Designing a minibinder against a YdcH family protein

The starting design is a helical minibinder of 78 residues, which lays its second and third helices against a YdcH family protein from an Alphaproteobacteria bacterium.

Target sequence: MSVQSLVSHRQKEEQHVQALIAKHAALSEKIELARKDLSTTDYYLNQLKKQKLVVKEKIEGIRAEGAAG

Starting binder sequence: MNEIEEIKKRVEELMKQGVKDPEAFEELFKQVQEQFDKLNEEMENQENDEAIDAIEEQNDQLHELHKEIKKFLKKLKS

Structure prediction before any mutation:
Amino acid sequence: MSVQSLVSHRQKEEQHVQALIAKHAALSEKIELARKDLSTTDYYLNQLKKQKLVVKEKIEGIRAEGAAG
Amino acid sequence: MNEIEEIKKRVEELMKQGVKDPEAFEELFKQVQEQFDKLNEEMENQENDEAIDAIEEQNDQLHELHKEIKKFLKKLKS
């Protein structure tokens, strides 16, 4: 196992975290747009909020593991 | 075929057949709501971006289907 393989794996994990951060921000925007749409149901809003929470928890989980290691 | 696509096709079949009974559409409306609840439970178990993206897309599909059935129910009751 080379050092270059470990560095590449870490870069891939960092790109994954950045994608999750971008998704969290996009979900925040989607929630705000949905709130302005009179046809939006509580079911849809609740699902968007739960998706946002799950994404946030994944970001925090990855960052906590990286801090410990 | 996932359950969301099955509900969508059933709605389309009822509309194509000219069904005017609101109760048939109200049952499908309830099934959409049950699928929202199922996706909520599945979201807690997701480990990767692809699975999260798939649930988000399914949630969007349910949203559009939910609005479509609601609109059609209003038309039937007017």
């Amino acid at each position: 196992m080379s050092v270059q393989s470990l560095v590449s794996h870490r870069q891939k994990e960092e790109q994954h975290v950045q994608a999750l951060i971008a998704k969290h921000a996009a979900l925040s925007e989607k929630i705000e747009l949905a709130r302005k749409d009179l046809s939006t149901t509580d079911y849809y809003l609740n699902q968007l909020k739960k998706q946002k929470l799950v994404v946030k928890e994944k970001i925090e989980g990855i960052r906590a593991e990286g801090a410990a290691g | 075929m996932n359950e969301i696509e099955e509900i969508k096709k059933r709605v389309e079949e009822l509309m194509k057949q000219g069904v005017k009974d609101p109760e048939a559409f109200e049952e499908l409306f309830k099934q959409v709501q049950e699928q929202f609840d199922k996706l909520n439970e599945e979201m807690e178990n997701q480990e990767n971006d692809e699975a999260i993206d798939a649930i988000e897309e399914q949630n969007d599909q349910l949203h559009e289907l939910h609005k479509e059935i609601k609109k059609f129910l209003k038309k039937l009751k007017s």

On binder helix 2, Phe36 rests against target Tyr43, Tyr44 and Gln47, and Met43 against target Gln51 and Val54. On helix 3, Asp53, Glu56 and Asp60 face target Lys23 and Lys30, while His63, His66 and Lys67 meet target Tyr44 and the loop before it.

None of these binders was made or assayed, so every structure and outcome is computed. All mutations are in the binder, and each mutant is built on and compared with the working design, the best one so far.

Mutant 1. Asp53 pairs with target Lys23, Ile55 grazes target Gln51, and Asp60 bonds to target Lys30 and Tyr44. What does Asp53Asn/Ile55Phe/Asp60His do?

Prediction: Computed affinity falls, and no reliable pose emerges. Removing two negative charges opposite the target's lysines is a plausible cause.

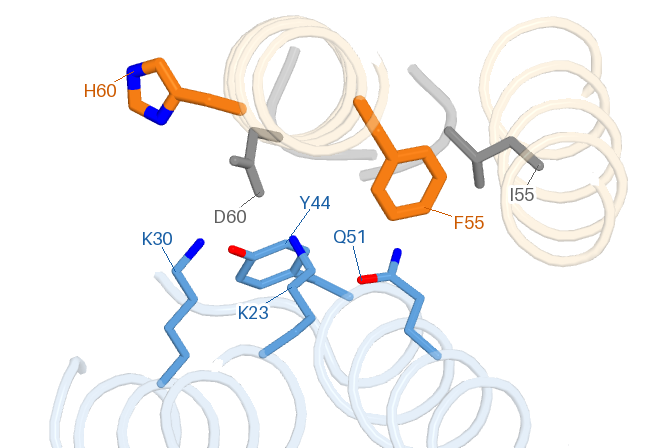
Asp60His and Ile55Phe near target Lys23, Lys30, Tyr44 and Gln51, with old side chains gray, new ones orange and target residues blue. These views use one predicted model apiece and draw its polar contacts as dashes; some don't hold up in repeat predictions, and the text doesn't count them.

Mutant 2. Asp53 and Asp60 form salt bridges with target Lys23 and Lys30, respectively. How does Asp53Glu/Asp60Gly fare?

Prediction: Predicted affinity falls. Glu53 keeps its bridge, but Gly60 makes no lasting contact and binder Glu56 loses target Lys23. The lost bridges probably matter, and glycine may also loosen the helix.

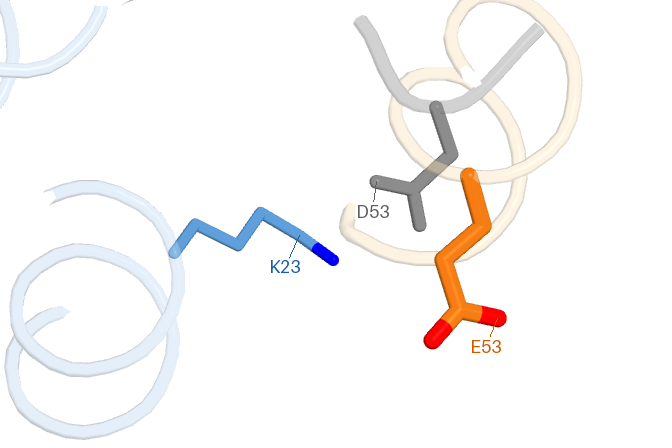
Asp53Glu beside target Lys23.

Mutant 3. Phe36 lies against target Tyr43, Tyr44 and Gln47, Glu56 pairs with target Lys23 and Lys30, and His63 touches target Tyr44. What follows from Phe36Tyr/Glu56Arg/His63Phe?

Prediction: There is a steep fall in predicted affinity, and the binder cannot be placed with confidence. Arg56 may repel the lysines that glutamate attracts.

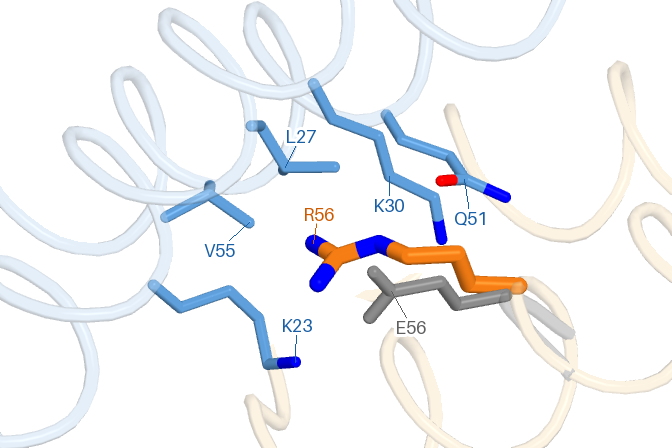
Glu56Arg, overlaid on the working design's pose, with target Lys23, Leu27 and Lys30.

Mutant 4. Glu47, in a binder loop, brushes target Lys58, and Lys67 leans on target Ser39. What is the effect of Glu47Trp/Lys67His?

Prediction: Modelled affinity falls. The pose is too uncertain for contacts to explain why.

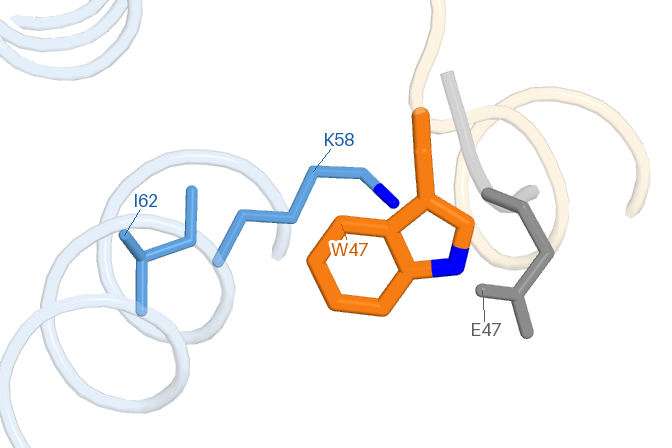
Glu47Trp with target Lys58 and Ile62.

Mutant 5. Asp60 bonds to target Lys30 and Tyr44, while Lys67 meets target Ser39. How does Asp60Ser/Lys67Arg compare?

Prediction: Affinity is predicted to fall, with no dependable pose. Serine, short and uncharged, probably cannot stand in for the aspartate's salt bridge.

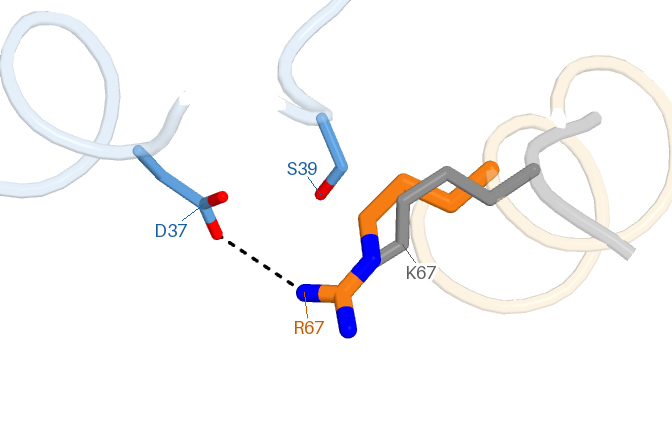
Lys67Arg with target Asp37 and Ser39.

Mutant 6. Phe36 contacts target Tyr43 and Tyr44 and shares a backbone hydrogen bond with target Gln47, and Asp60 holds target Lys30 and Tyr44. What happens with Phe36Tyr/Asp60Ser?

Prediction: Predicted affinity falls. Tyr36 keeps the packing without the hydrogen bond, Ser60 has no steady partner, and binder Glu56 parts from target Lys30. Losing both bridges to that lysine is a likely cost.

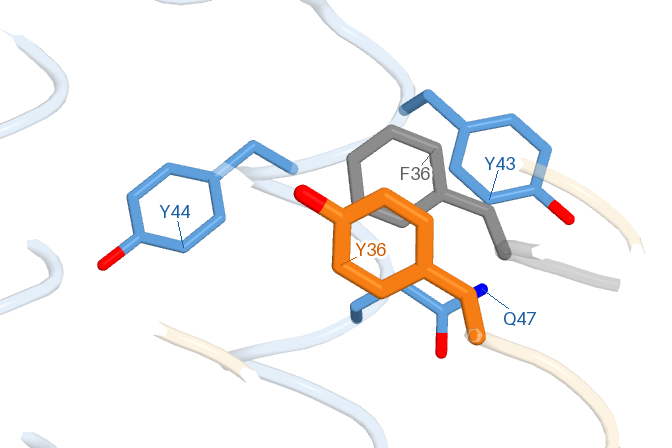
Phe36Tyr with target Tyr43, Tyr44 and Gln47.

Mutant 7. Glu47 only skims target Lys58, and Ile52 rests on target Lys23 and Lys58. What does Glu47Gly/Ile52Met do?

Prediction: Predicted affinity rises, and this becomes the working design. Gly47 has no stable contact, while Met52 reaches target Gln51 and Val54. Binder Asp49 gains a salt bridge to target Lys58, and binder Met43 and His63 pick up target Lys50 and Thr40, respectively. A more flexible loop and side chain may help the helices settle.

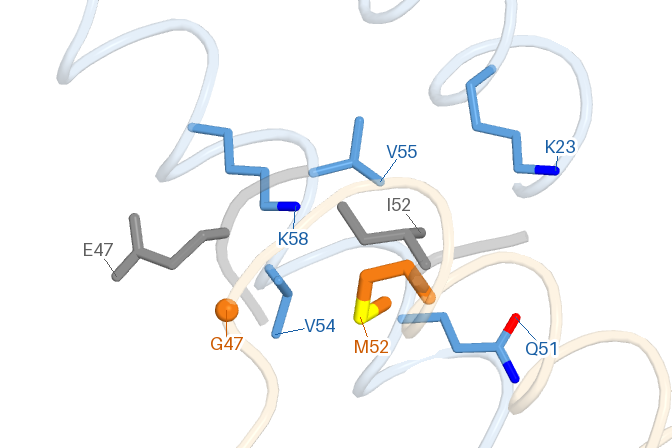
Ile52Met and Glu47Gly with target Lys23, Gln51, Val54 and Lys58.

Mutant 8. Gln33 touches target Tyr43, and Phe36 touches target Tyr43 and Tyr44. How does Gln33Glu/Phe36Met fare?

Prediction: The result is a fall in computed affinity. Both new residues contact target Tyr43 and several hydrogen bonds appear, but Met36 misses target Tyr44 and binder Asp49 loses its bridge. The tyrosine pair may prefer an aromatic partner.

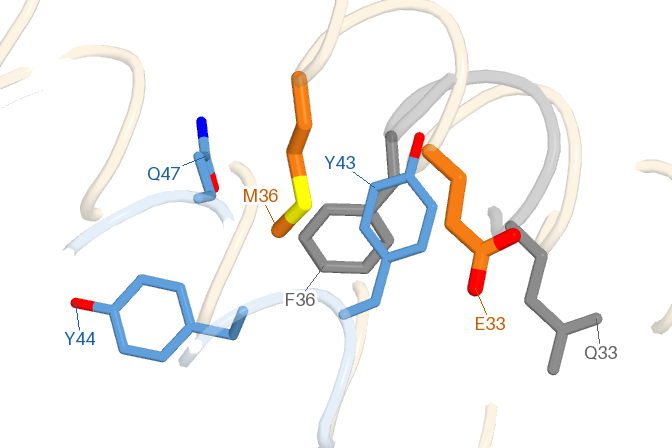
Phe36Met and Gln33Glu with target Tyr43, Tyr44 and Gln47.

Mutant 9. Asn40 lightly contacts target Gln47 and Lys50, Asp53 pairs with target Lys23, and Ile55 grazes target Gln47 and Gln51. What comes of Asn40Ala/Asp53Glu/Ile55Leu?

Prediction: Predicted affinity falls sharply. Ala40 and Glu53 hardly reach the target, Leu55 has no steady contact, and binder Met43 and Met52 lose packing. A thinner interface, short of a salt bridge, is the likely reason.

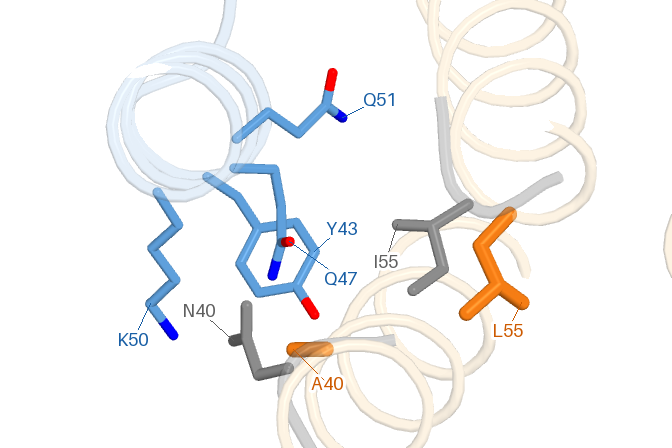
Asn40Ala and Ile55Leu with target Tyr43, Gln47, Lys50 and Gln51.

Mutant 10. Asp49 bonds to target His16 and Lys58, Met52 lies on target Gln51 and Val54, and Asp60 holds target Lys30 and Tyr44. What about Asp49Glu/Met52Phe/Asp60Phe?

Prediction: Modelled affinity falls a long way. Glu49 touches target Lys23, Phe52 meets target Leu20, Lys23 and Lys58, and Phe60 finds no lasting partner. The new packing apparently cannot replace the bonds of both aspartates.

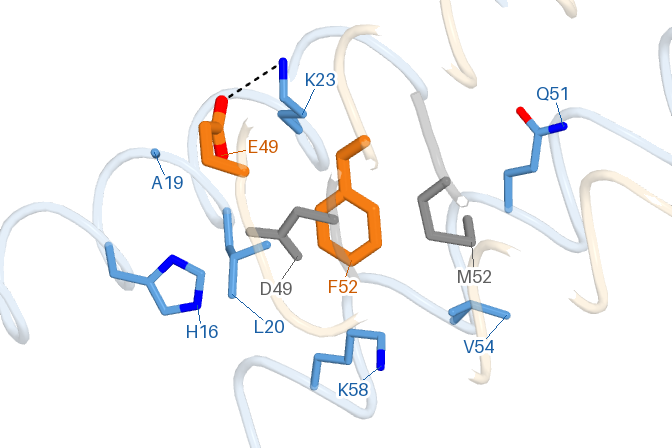
Met52Phe and Asp49Glu with target His16, Leu20, Lys23 and Lys58.

Mutant 11. Gln33 rests on target Tyr43, Asn40 brushes target Gln47 and Lys50, and Glu56 bridges target Lys23 and Lys30. What does Gln33Glu/Asn40Leu/Glu56Ile do?

Prediction: Affinity is predicted to rise, and all three mutations enter the working design. Glu33 stays on target Tyr43, Leu40 covers target Lys50 and Gln51, and Ile56 nestles against target Lys23, Leu27 and Lys30. Binder Phe36 and Asp37 gain hydrogen bonds. Lysine has a long hydrocarbon stem, so nonpolar packing may outweigh the lost bridges, though no mutation can be credited alone.

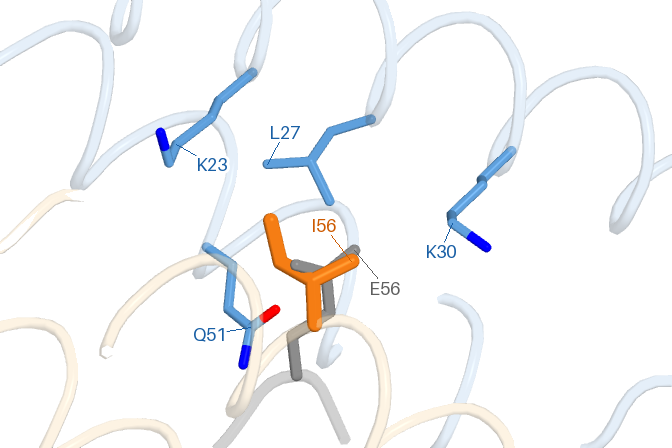
Glu56Ile with target Lys23, Leu27, Lys30 and Gln51.

Mutant 12. Glu33, Phe36 and His63 together cover target Thr40, Tyr43, Tyr44 and Gln47. How does Glu33Leu/Phe36Thr/His63Asn compare?

Prediction: Computed affinity falls heavily, leaving no trustworthy pose. Taking two rings away from the target's tyrosines probably removes important packing.

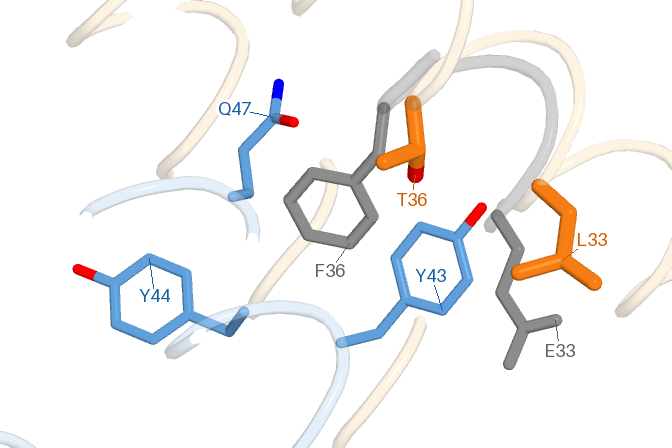
Phe36Thr and Glu33Leu, overlaid on the working design's pose, with target Tyr43, Tyr44 and Gln47.

Mutant 13. Leu40 sits against target Lys50 and Gln51, and Lys67 against target Ser39. What follows from Leu40Glu/Lys67Arg?

Prediction: Predicted affinity falls steeply. Glu40 makes no stable contact, and binder Asp37 loses target Tyr43. Arg67 pairs with target Glu60, far along the chain from Ser39, but approaches the like charge of target Arg63. Losing the leucine's packing may unsettle the interface.

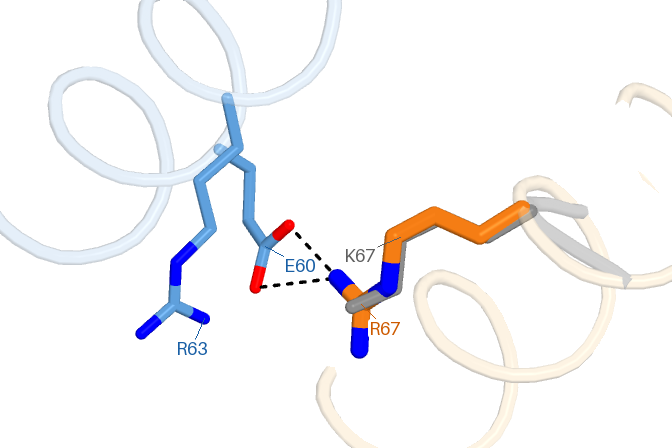
Lys67Arg with target Glu60 and Arg63, the working design overlaid on the mutant's pose.

Mutant 14. Asn59 hydrogen-bonds to target Gln51, and His63 lies against target Thr40 and Tyr44. What is the effect of Asn59Met/His63Val?

Prediction: A large fall in affinity is predicted. Met59 touches target Gln51 without the bond, Val63 keeps only target Tyr44, and binder Ile56 loses target Leu27. This partly polar patch seems to suit the amide and ring better.

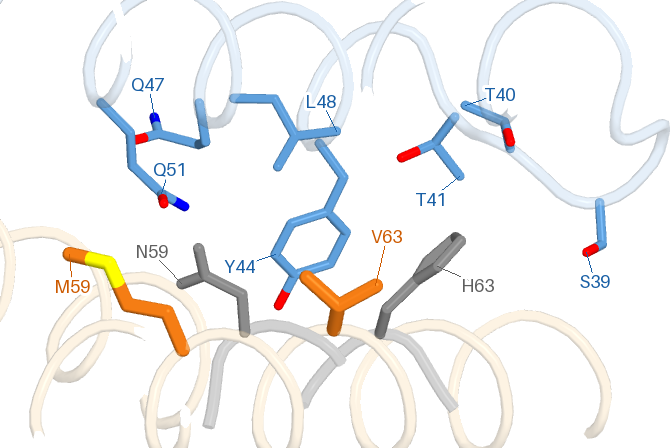
His63Val and Asn59Met with target Thr40, Tyr44, Gln47 and Gln51.

Mutant 15. Glu33 touches target Tyr43, Leu40 covers target Lys50 and Gln51, and Asn59 bonds to that same glutamine. How does Glu33Pro/Leu40Val/Asn59Gln fare?

Prediction: Modelled affinity falls sharply. All three positions keep their partners, so their contacts do not explain it. Proline may distort helix 2, which would fit binder Asp37 losing target Tyr43.

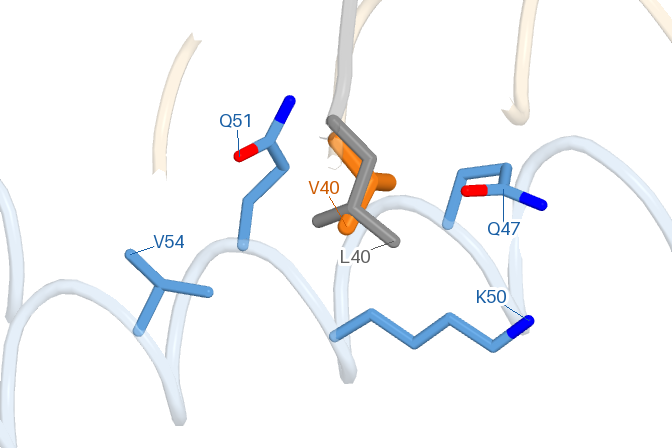
Leu40Val with target Gln47, Lys50, Gln51 and Val54.

Mutant 16. Glu44 meets target Val54 and Lys58, and Met52 now rests on target Leu20, Lys23 and Lys58. What happens with Glu44His/Met52Glu?

Prediction: Predicted affinity holds about level, and the working design stays. Glu52 bonds to target His16 and Lys58, but His44 keeps only target Val54 and binder Asp49 loses target His16. Gains and losses probably cancel.

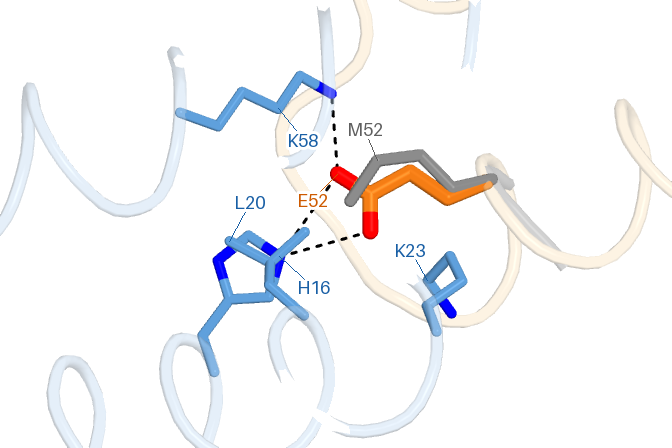
Met52Glu with target His16, Leu20, Lys23 and Lys58.

Mutant 17. Phe36 lies on target Tyr43, Tyr44 and Gln47, Leu40 on target Lys50 and Gln51, and Asp49 bonds to target His16 and Lys23. What comes of Phe36His/Leu40Arg/Asp49Asn?

Prediction: Computed affinity falls greatly, and the binder sits differently. His36 bonds to target Glu57, which Arg40 grazes, and Asn49 moves to target Asp42, Leu45 and Asn46. Making two nonpolar anchors polar probably disfavors the original fit.

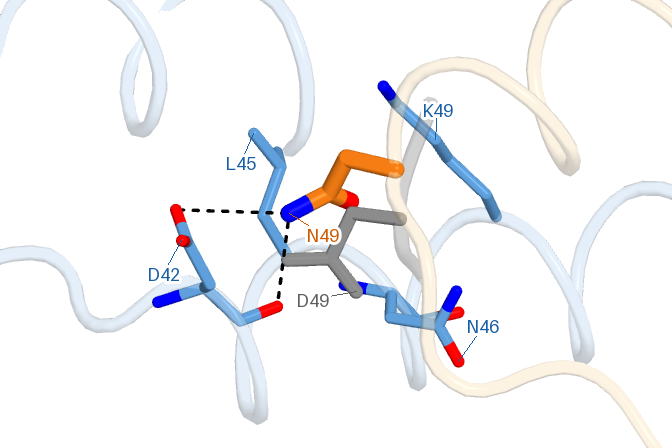
Asp49Asn with target Asp42, Leu45 and Asn46, the working design overlaid on the mutant's pose.

Mutant 18. Gln46, in the binder's loop, shares a backbone hydrogen bond with target Lys58, and Met52 contacts target Leu20, Lys23 and Lys58. What does Gln46Glu/Met52Gln do?

Prediction: Predicted affinity rises, and both mutations are kept. Glu46 retains the backbone bond, and Gln52 rests on target Lys23. Binder Asp49 trades its salt bridge to that lysine for a backbone hydrogen bond, and binder Asn59 gains a bond to target Gln47. Extra negative charge near target Lys58 may help, though the contacts leave the cause open.

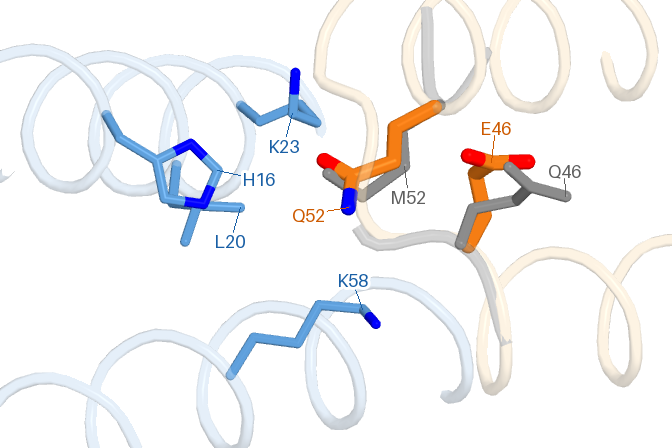
Met52Gln and Gln46Glu with target His16, Leu20, Lys23 and Lys58.

Mutant 18 is the best design overall, carrying Gln33Glu/Asn40Leu/Gln46Glu/Glu47Gly/Ile52Gln/Glu56Ile. Its predicted affinity is far above that of the start, and its interface is modelled with confidence.

Final binder sequence: MNEIEEIKKRVEELMKQGVKDPEAFEELFKQVEEQFDKLLEEMENEGNDEAQDAIIEQNDQLHELHKEIKKFLKKLKS

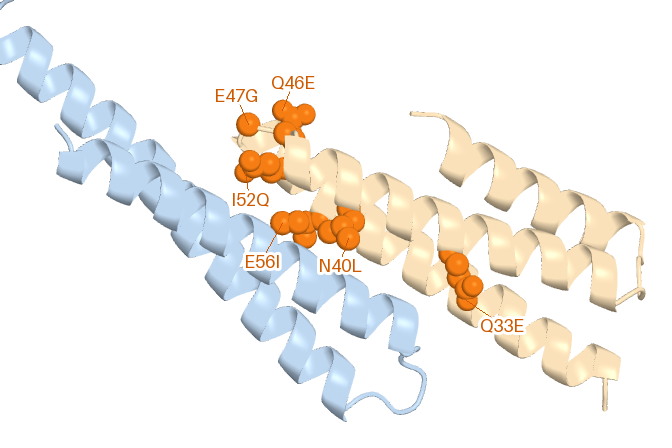
The final complex, with the target pale blue, the binder pale orange and side chains that differ from the start as orange spheres.

What does this target want from a binder? Every mutant combines mutations, so preferences at single positions are inferences. The predictions favor a packed center: binder Phe36 and His63 against the target's Tyr43 and Tyr44 patch, leucine at binder position 40 against target Lys50 and Gln51, and isoleucine at 56 against target Leu27 and its flanking lysines.

Around that center, they favor short polar side chains on the binder: Asp60 for target Lys30 and Tyr44, Asp53 for target Lys23, Asp49 for target His16, and Asn59 for target Gln47 and Gln51. They also favor Glu46 and Gly47 in the binder's loop, while position 52 accepts flexible methionine, glutamate or glutamine.

The predictions disfavor mutants that replace binder Phe36, Asp60 or His63, put a charged or smaller residue at 40, bring arginine to 56 opposite the target's lysines, or place proline in helix 2.